The surface we are looking at belongs to an HPr family phosphocarrier protein. It is a patch of largely hydrophobic helical side chains, bordered by loops that offer backbone groups and some charged residues. A helical minibinder of 73 residues covers it.

Here is the target: MLETTAVITLDTIQRVKNFVEVVTKYDEEITIKSHRYEVNAKSIMAIFSLNLLEPINVCLYCDDSSVVKRFVDDMKGFEKI

And here is the starting binder: SLEEELEEIKELEKKLNPKQREKYRKKMKLVKEMLEVLKEMAEEGEDPEEVERVVKNIYRNVKEYLREELAKQ

This is the structural model for those sequences.
Amino acid sequence: MLETTAVITLDTIQRVKNFVEVVTKYDEEITIKSHRYEVNAKSIMAIFSLNLLEPINVCLYCDDSSVVKRFVDDMKGFEKI
Amino acid sequence: SLEEELEEIKELEKKLNPKQREKYRKKMKLVKEMLEVLKEMAEEGEDPEEVERVVKNIYRNVKEYLREELAKQ
């Protein structure tokens, strides 16, 4: 299973809510890696447990190139400007 | 206790220089909003023990941020 990673910043509550809304539309597994933790990106409680004061790594596990392309495009909206 | 952790945070934030304090205020806006959402979730039936655990994690992350900033001085 291929892993695709995006680095994002969730520095407002609205960005957190929008992020969860985007990732929950995927059937595929999406996680967030922070130091030694890997949590379900579809759970707002799990996201709140992470250190959101710094950028985070979001990982999609999927071999379908059309899904990977959509994920990369979707994550661009959450990158630090 | 959470009260003791919050007091430690208050002591650490007093040591920030003006540039660090401005950056910290922006980040604390997020923290305050997350705490408000967690309060609402607890009122709507979310497990109080889970909520408390998440709050403890948030305070720990804030303390770590402050300690890292102070180490740059």

Every structure and every shift in binding we discuss is a computer prediction, not an experimental observation.

The binder's second helix lays L30, E33, M34, V37, L38 and M41 across target residues D11, T12, I13, I44, M45 and F48, while its K27 hydrogen-bonds to the backbone of target L53. The third helix runs from target M45 and F48 to the loop spanning L50 to E54. Each step changes the best binder so far, which we call the reference, and is judged against it.

We begin with M34->I/V37->Q in the second helix, and predicted affinity stays about level. Both new side chains still rest on target F48. The glutamine gives up valine's contact with target I13 but hydrogen-bonds to target K17, so gains and losses may cancel. We keep the starting design.

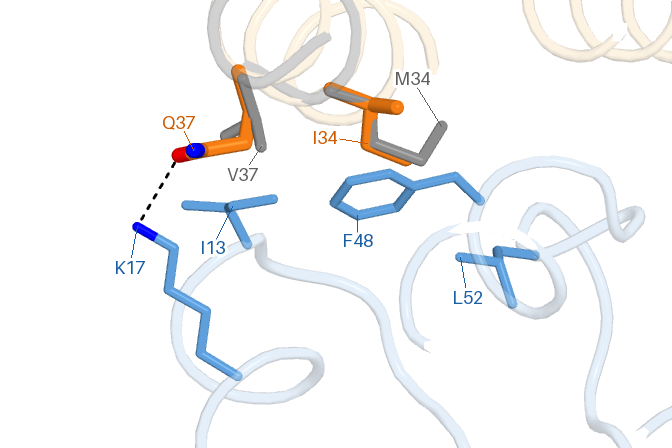
M34->I/V37->Q near target I13, K17, F48 and L52, with old side chains gray, new ones orange and target residues blue. Here and below, any dashes link polar atoms that lie close in one sampled model; the discussion ignores those that don't recur across predictions.

On its own, V37->I is predicted to be tolerated. Isoleucine touches target I13 and F48 just as valine does. There seems to be room for the extra carbon but little reward, and valine stays.

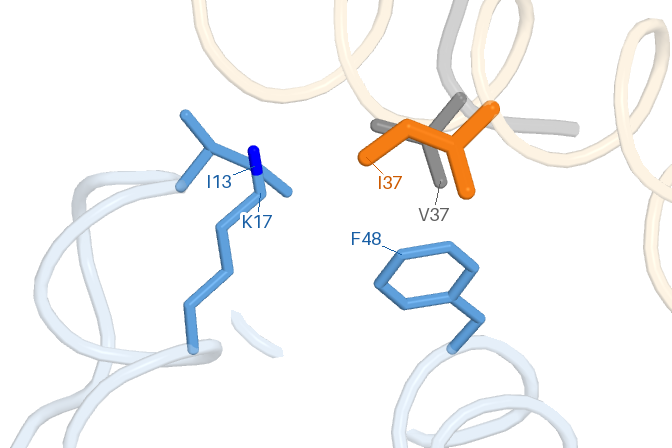
V37->I with target I13, K17 and F48.

With E22->V, predicted affinity hardly moves. Neither residue at this second-helix position makes lasting contact with the target, which probably explains the indifference. The reference is unchanged.

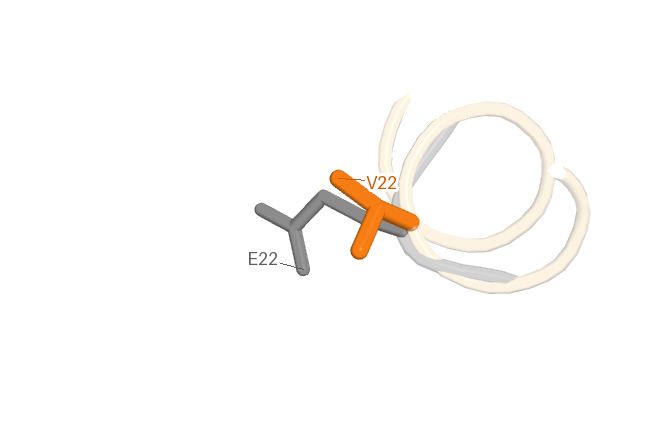
E22->V, with no target residue near enough to draw.

Next comes L30->H, and predicted affinity falls sharply. Histidine lies against target D11 and T12, as leucine does, and even adds a hydrogen bond to the backbone of target L10. The contacts alone don't explain the loss, though partly burying a polar ring may cost more than the bond repays. Leucine stays.

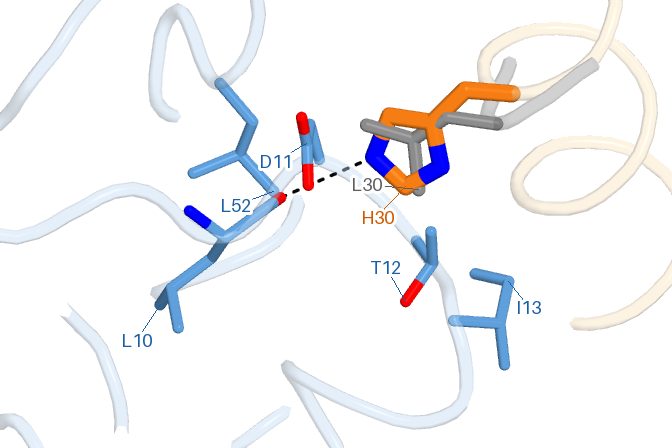
L30->H among target L10, D11, T12, I13 and L52.

In the third helix, E64->K is predicted to be advantageous. The glutamate has no stable partner on the target, whereas lysine forms a salt bridge with target E54, and binder M34 also picks up target L52. The binder's E68 starts out close to E54, so a positive charge plausibly eases an otherwise acidic corner. This design becomes the reference.

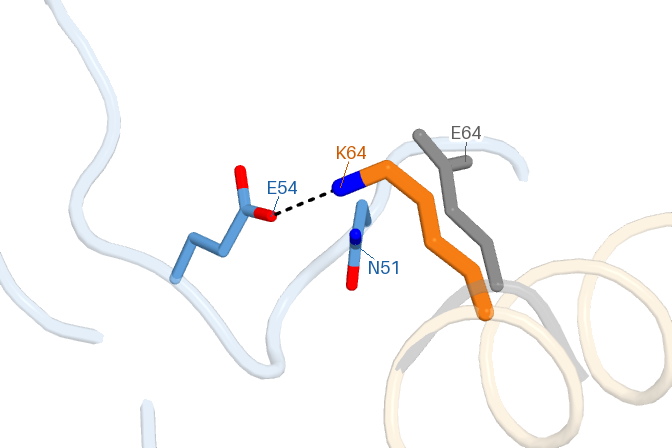
E64->K beside target N51 and E54.

M34->R is predicted to be severely damaging. Methionine nestles against target F48 and L52, but with arginine the binder can no longer be placed reliably, so we have no new contacts to read. A charged group is presumably unwelcome in such oily surroundings. We keep methionine.

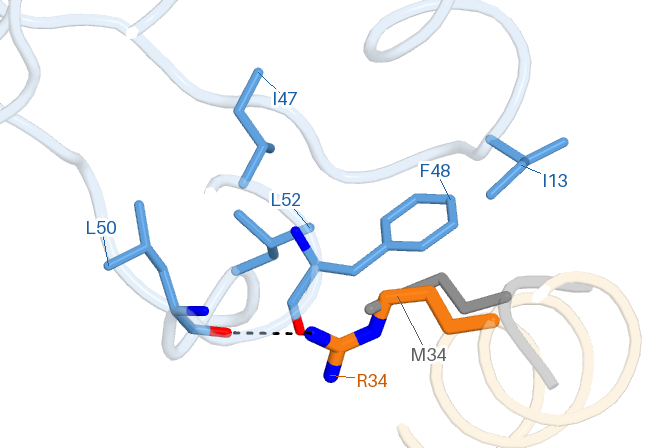
M34->R with target I13, I47, F48, L50 and L52.

When we make E33->I, predicted affinity falls steeply. Isoleucine touches target I13, as glutamate does, but the contacts around it shift. Binder L30 and V54 gain some, while V37 leaves I13, and K27 and N61 lose their hydrogen bonds to the target backbone. The change seems to unsettle how the binder sits, and we set it aside.

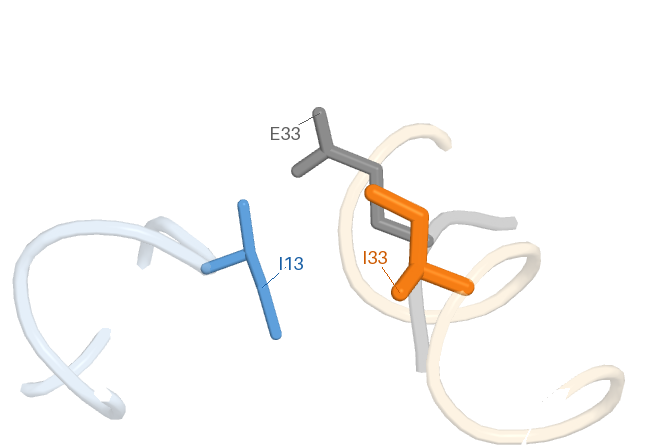
E33->I next to target I13.

Predicted affinity rises with N61->H in the third helix. Asparagine hydrogen-bonds to the backbone of target L50 and leans on N51. Histidine lies against both residues, though that bond disappears, as does the contact between binder M34 and target L52. The broader ring may simply cover this loop better. The new reference carries K64 and H61.

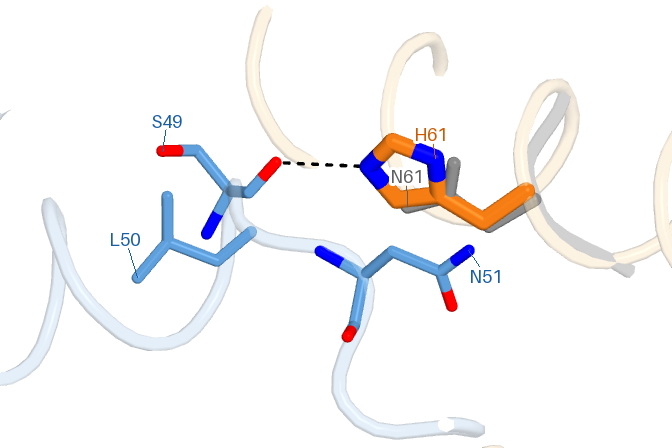
N61->H alongside target S49, L50 and N51.

For the pair L30->Q/E50->D, the prediction is a large fall in affinity. Glutamine bonds to the backbone of target L10 and keeps D11 but loses T12, and binder K27 loses its bond to target L53. Binder position 50 only grazes target M45 either way. We cannot separate the two changes, but the echo of the histidine result makes a polar residue at 30 the suspect. Neither is kept.

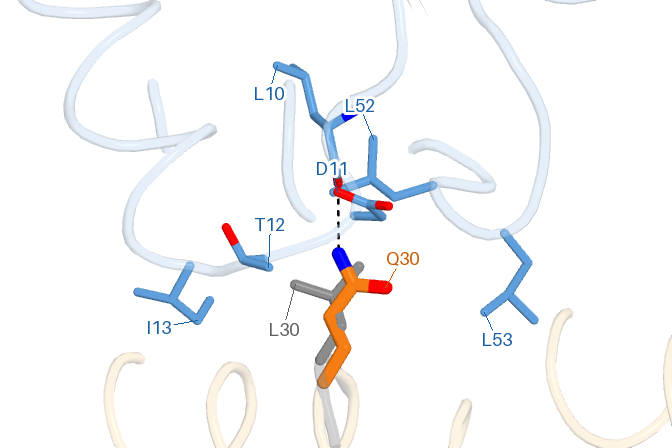
L30->Q with target L10, D11, T12, I13, L52 and L53.

V51->Y, in the third helix, is predicted to be damaging. Valine just brushes target M45, and tyrosine finds no lasting contact at all. Other binder residues gain contacts, so the interface offers no clear explanation; perhaps the ring fits poorly within the binder itself. Valine remains.

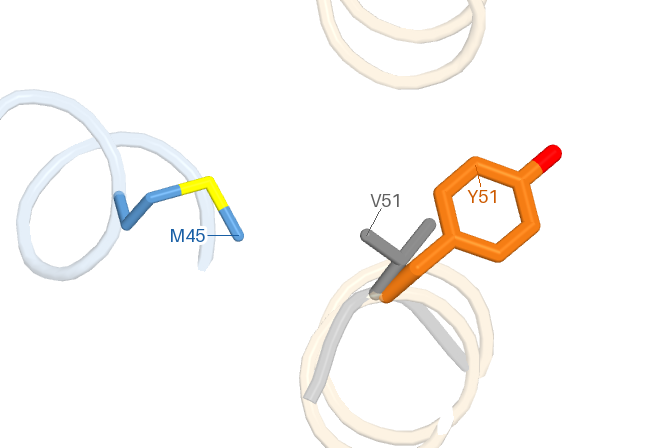
V51->Y near target M45.

Over in the first helix, E5->D leaves predicted affinity essentially where it is. The charge is the same, and neither side chain engages the target. We stay with the reference.

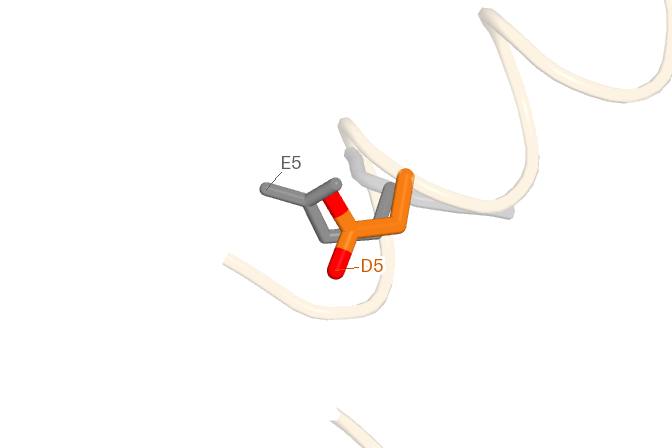
E5->D, with no target residue close enough to show.

Back in the third helix, I58->Y makes predicted affinity fall a long way. Isoleucine only skims target F48, while tyrosine reaches the backbone of target L50 and L52 and hydrogen-bonds to both. But binder H61 comes off L50, and binder Y65 comes off L53. The ring may be buying its bonds by displacing its neighbors, and we discard it.

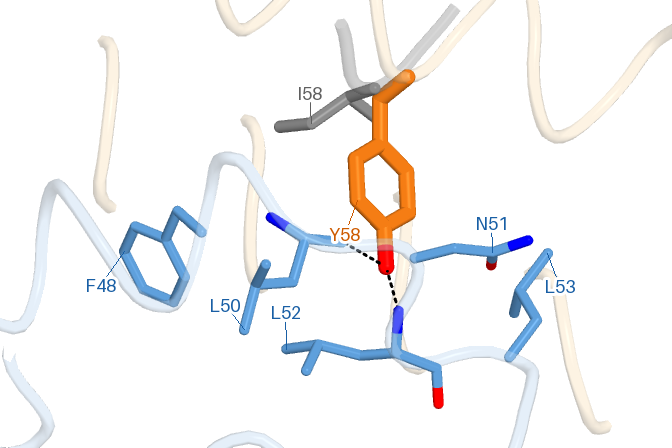
I58->Y with target F48 and the loop from L50 to L53.

Together, M41->L/E50->Q are predicted to be tolerated. Leucine preserves methionine's contact with target M45, and glutamine settles more fully against that same residue than glutamate does. The extra contact brings no clear benefit, so the reference stands.

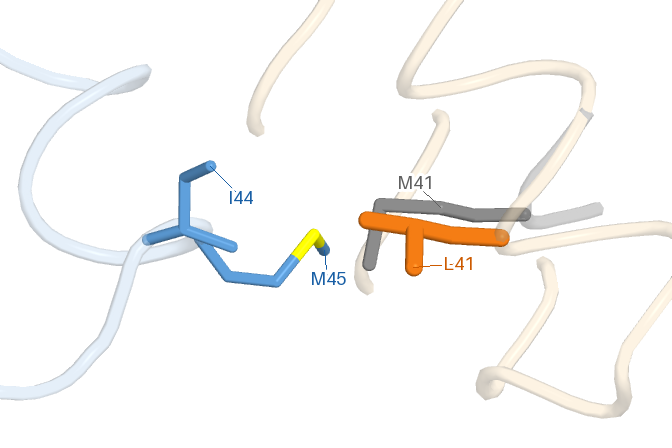
M41->L beside target I44 and M45.

With K27->W/V62->Y, predicted affinity falls. Tryptophan lies on target D11 and L53 but lacks lysine's hydrogen bond to the L53 backbone. At binder position 62, tyrosine brushes L53 as lightly as valine does. Either the lost bond or the added bulk could be responsible, and we keep neither change.

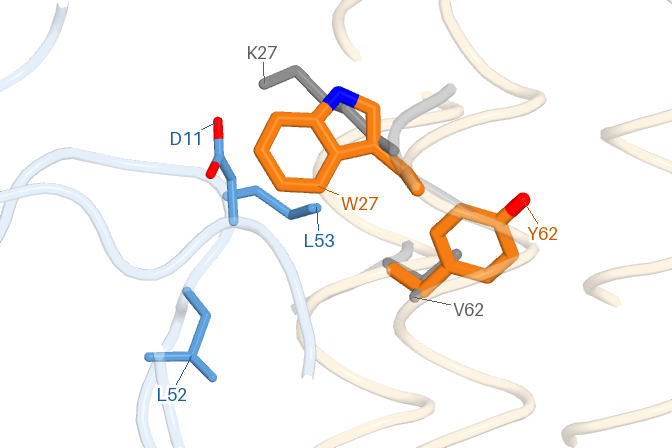
K27->W/V62->Y around target D11, L52 and L53.

I58->A is predicted to be damaging, though less so than tyrosine there. Alanine loses even isoleucine's light touch on target F48. Taken together, the two results suggest a space that needs filling by a medium-sized side chain, perhaps partly to support the binder's own helices. Isoleucine stays.

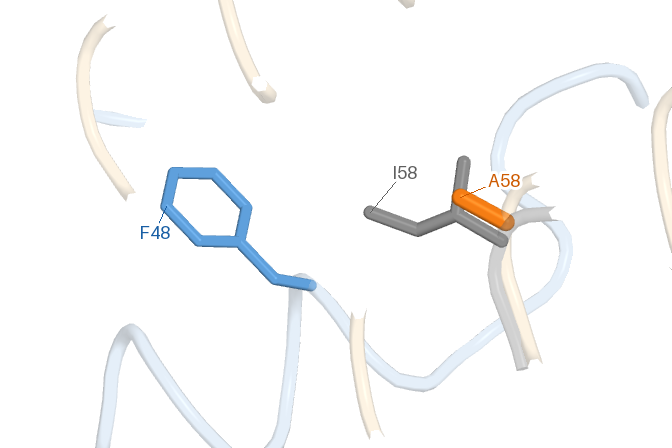
I58->A near target F48.

Now consider E33->Y, for which predicted affinity falls. Tyrosine keeps glutamate's contact with target I13 and extends to K17. Yet, as with isoleucine here, binder V37 leaves I13 and binder K27 loses its backbone bond. A more hydrophobic residue again appears to shift the second helix, and we pass it over.

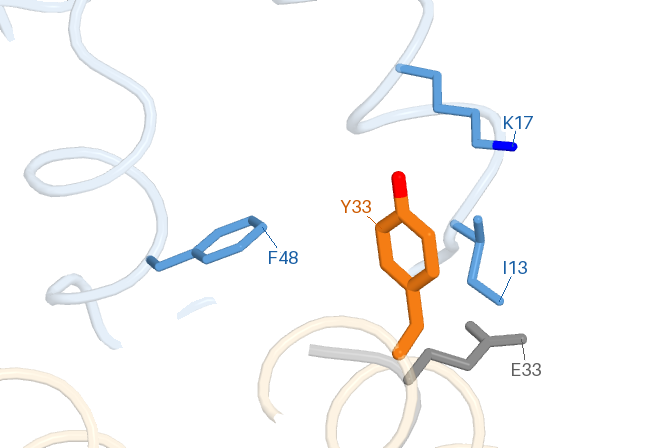
E33->Y with target I13, K17 and F48.

The combination E33->D/N57->K is predicted to be advantageous. Aspartate still touches target I13, lysine takes over asparagine's contact with target S49, and binder E50 settles onto target M45. An acid at 33 may suit the nearby target K17, and lysine's longer chain may cover S49 better, but we cannot credit either change alone. Both go into the reference.

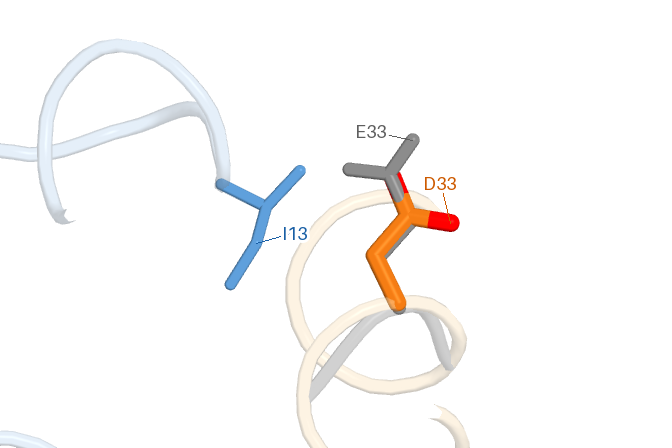
E33->D next to target I13.

That gives us the best design of the run, carrying E33->D/N57->K/N61->H/E64->K. Its predicted affinity is far above the starting binder's, and its interface is modelled with confidence. In this model, binder H61 also hydrogen-bonds to the backbone of target S49 and N51, while the K64 salt bridge is not among the steady contacts.

Its sequence is: SLEEELEEIKELEKKLNPKQREKYRKKMKLVKDMLEVLKEMAEEGEDPEEVERVVKKIYRHVKKYLREELAKQ

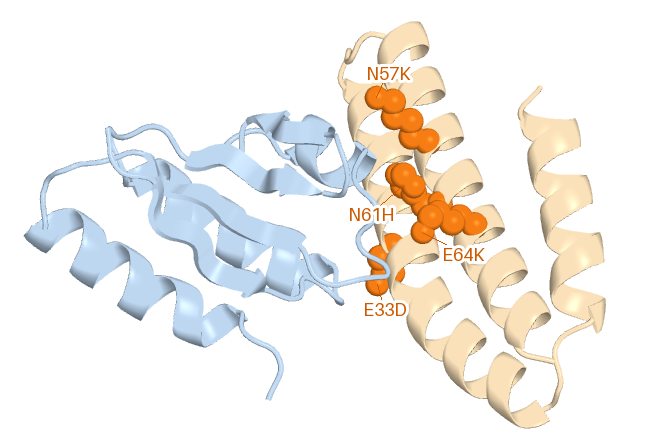
The whole final complex, with the target pale blue, the binder pale orange and side chains that differ from the start as orange spheres.

So what does this target want? The predictions favor a hydrophobic center, with binder M34, V37, L38, M41 and V54 covering target I13, I44, M45 and F48. Conservative swaps at 34, 37 and 41 appear acceptable, as does glutamine at 37, though only isoleucine at 37 is tested alone. They also favor leucine at binder position 30, against target D11 and T12, and a medium-sized hydrophobic residue at 58.

Around the rim, the predictions favor polar and charged binder residues: an acid at 33 beside target I13, histidine at 61 on the loop around target N51, and lysine at 64 near target E54. Lysine at 57 does well in company with aspartate at 33, and K27 looks worth keeping for its bond to the target L53 backbone.

They argue against arginine at binder position 34, polar residues at 30, hydrophobic ones at 33, tyrosine at 51 or 58, and alanine at 58. And in these models, a new hydrogen bond does not by itself make up for a side chain that fits its surroundings poorly.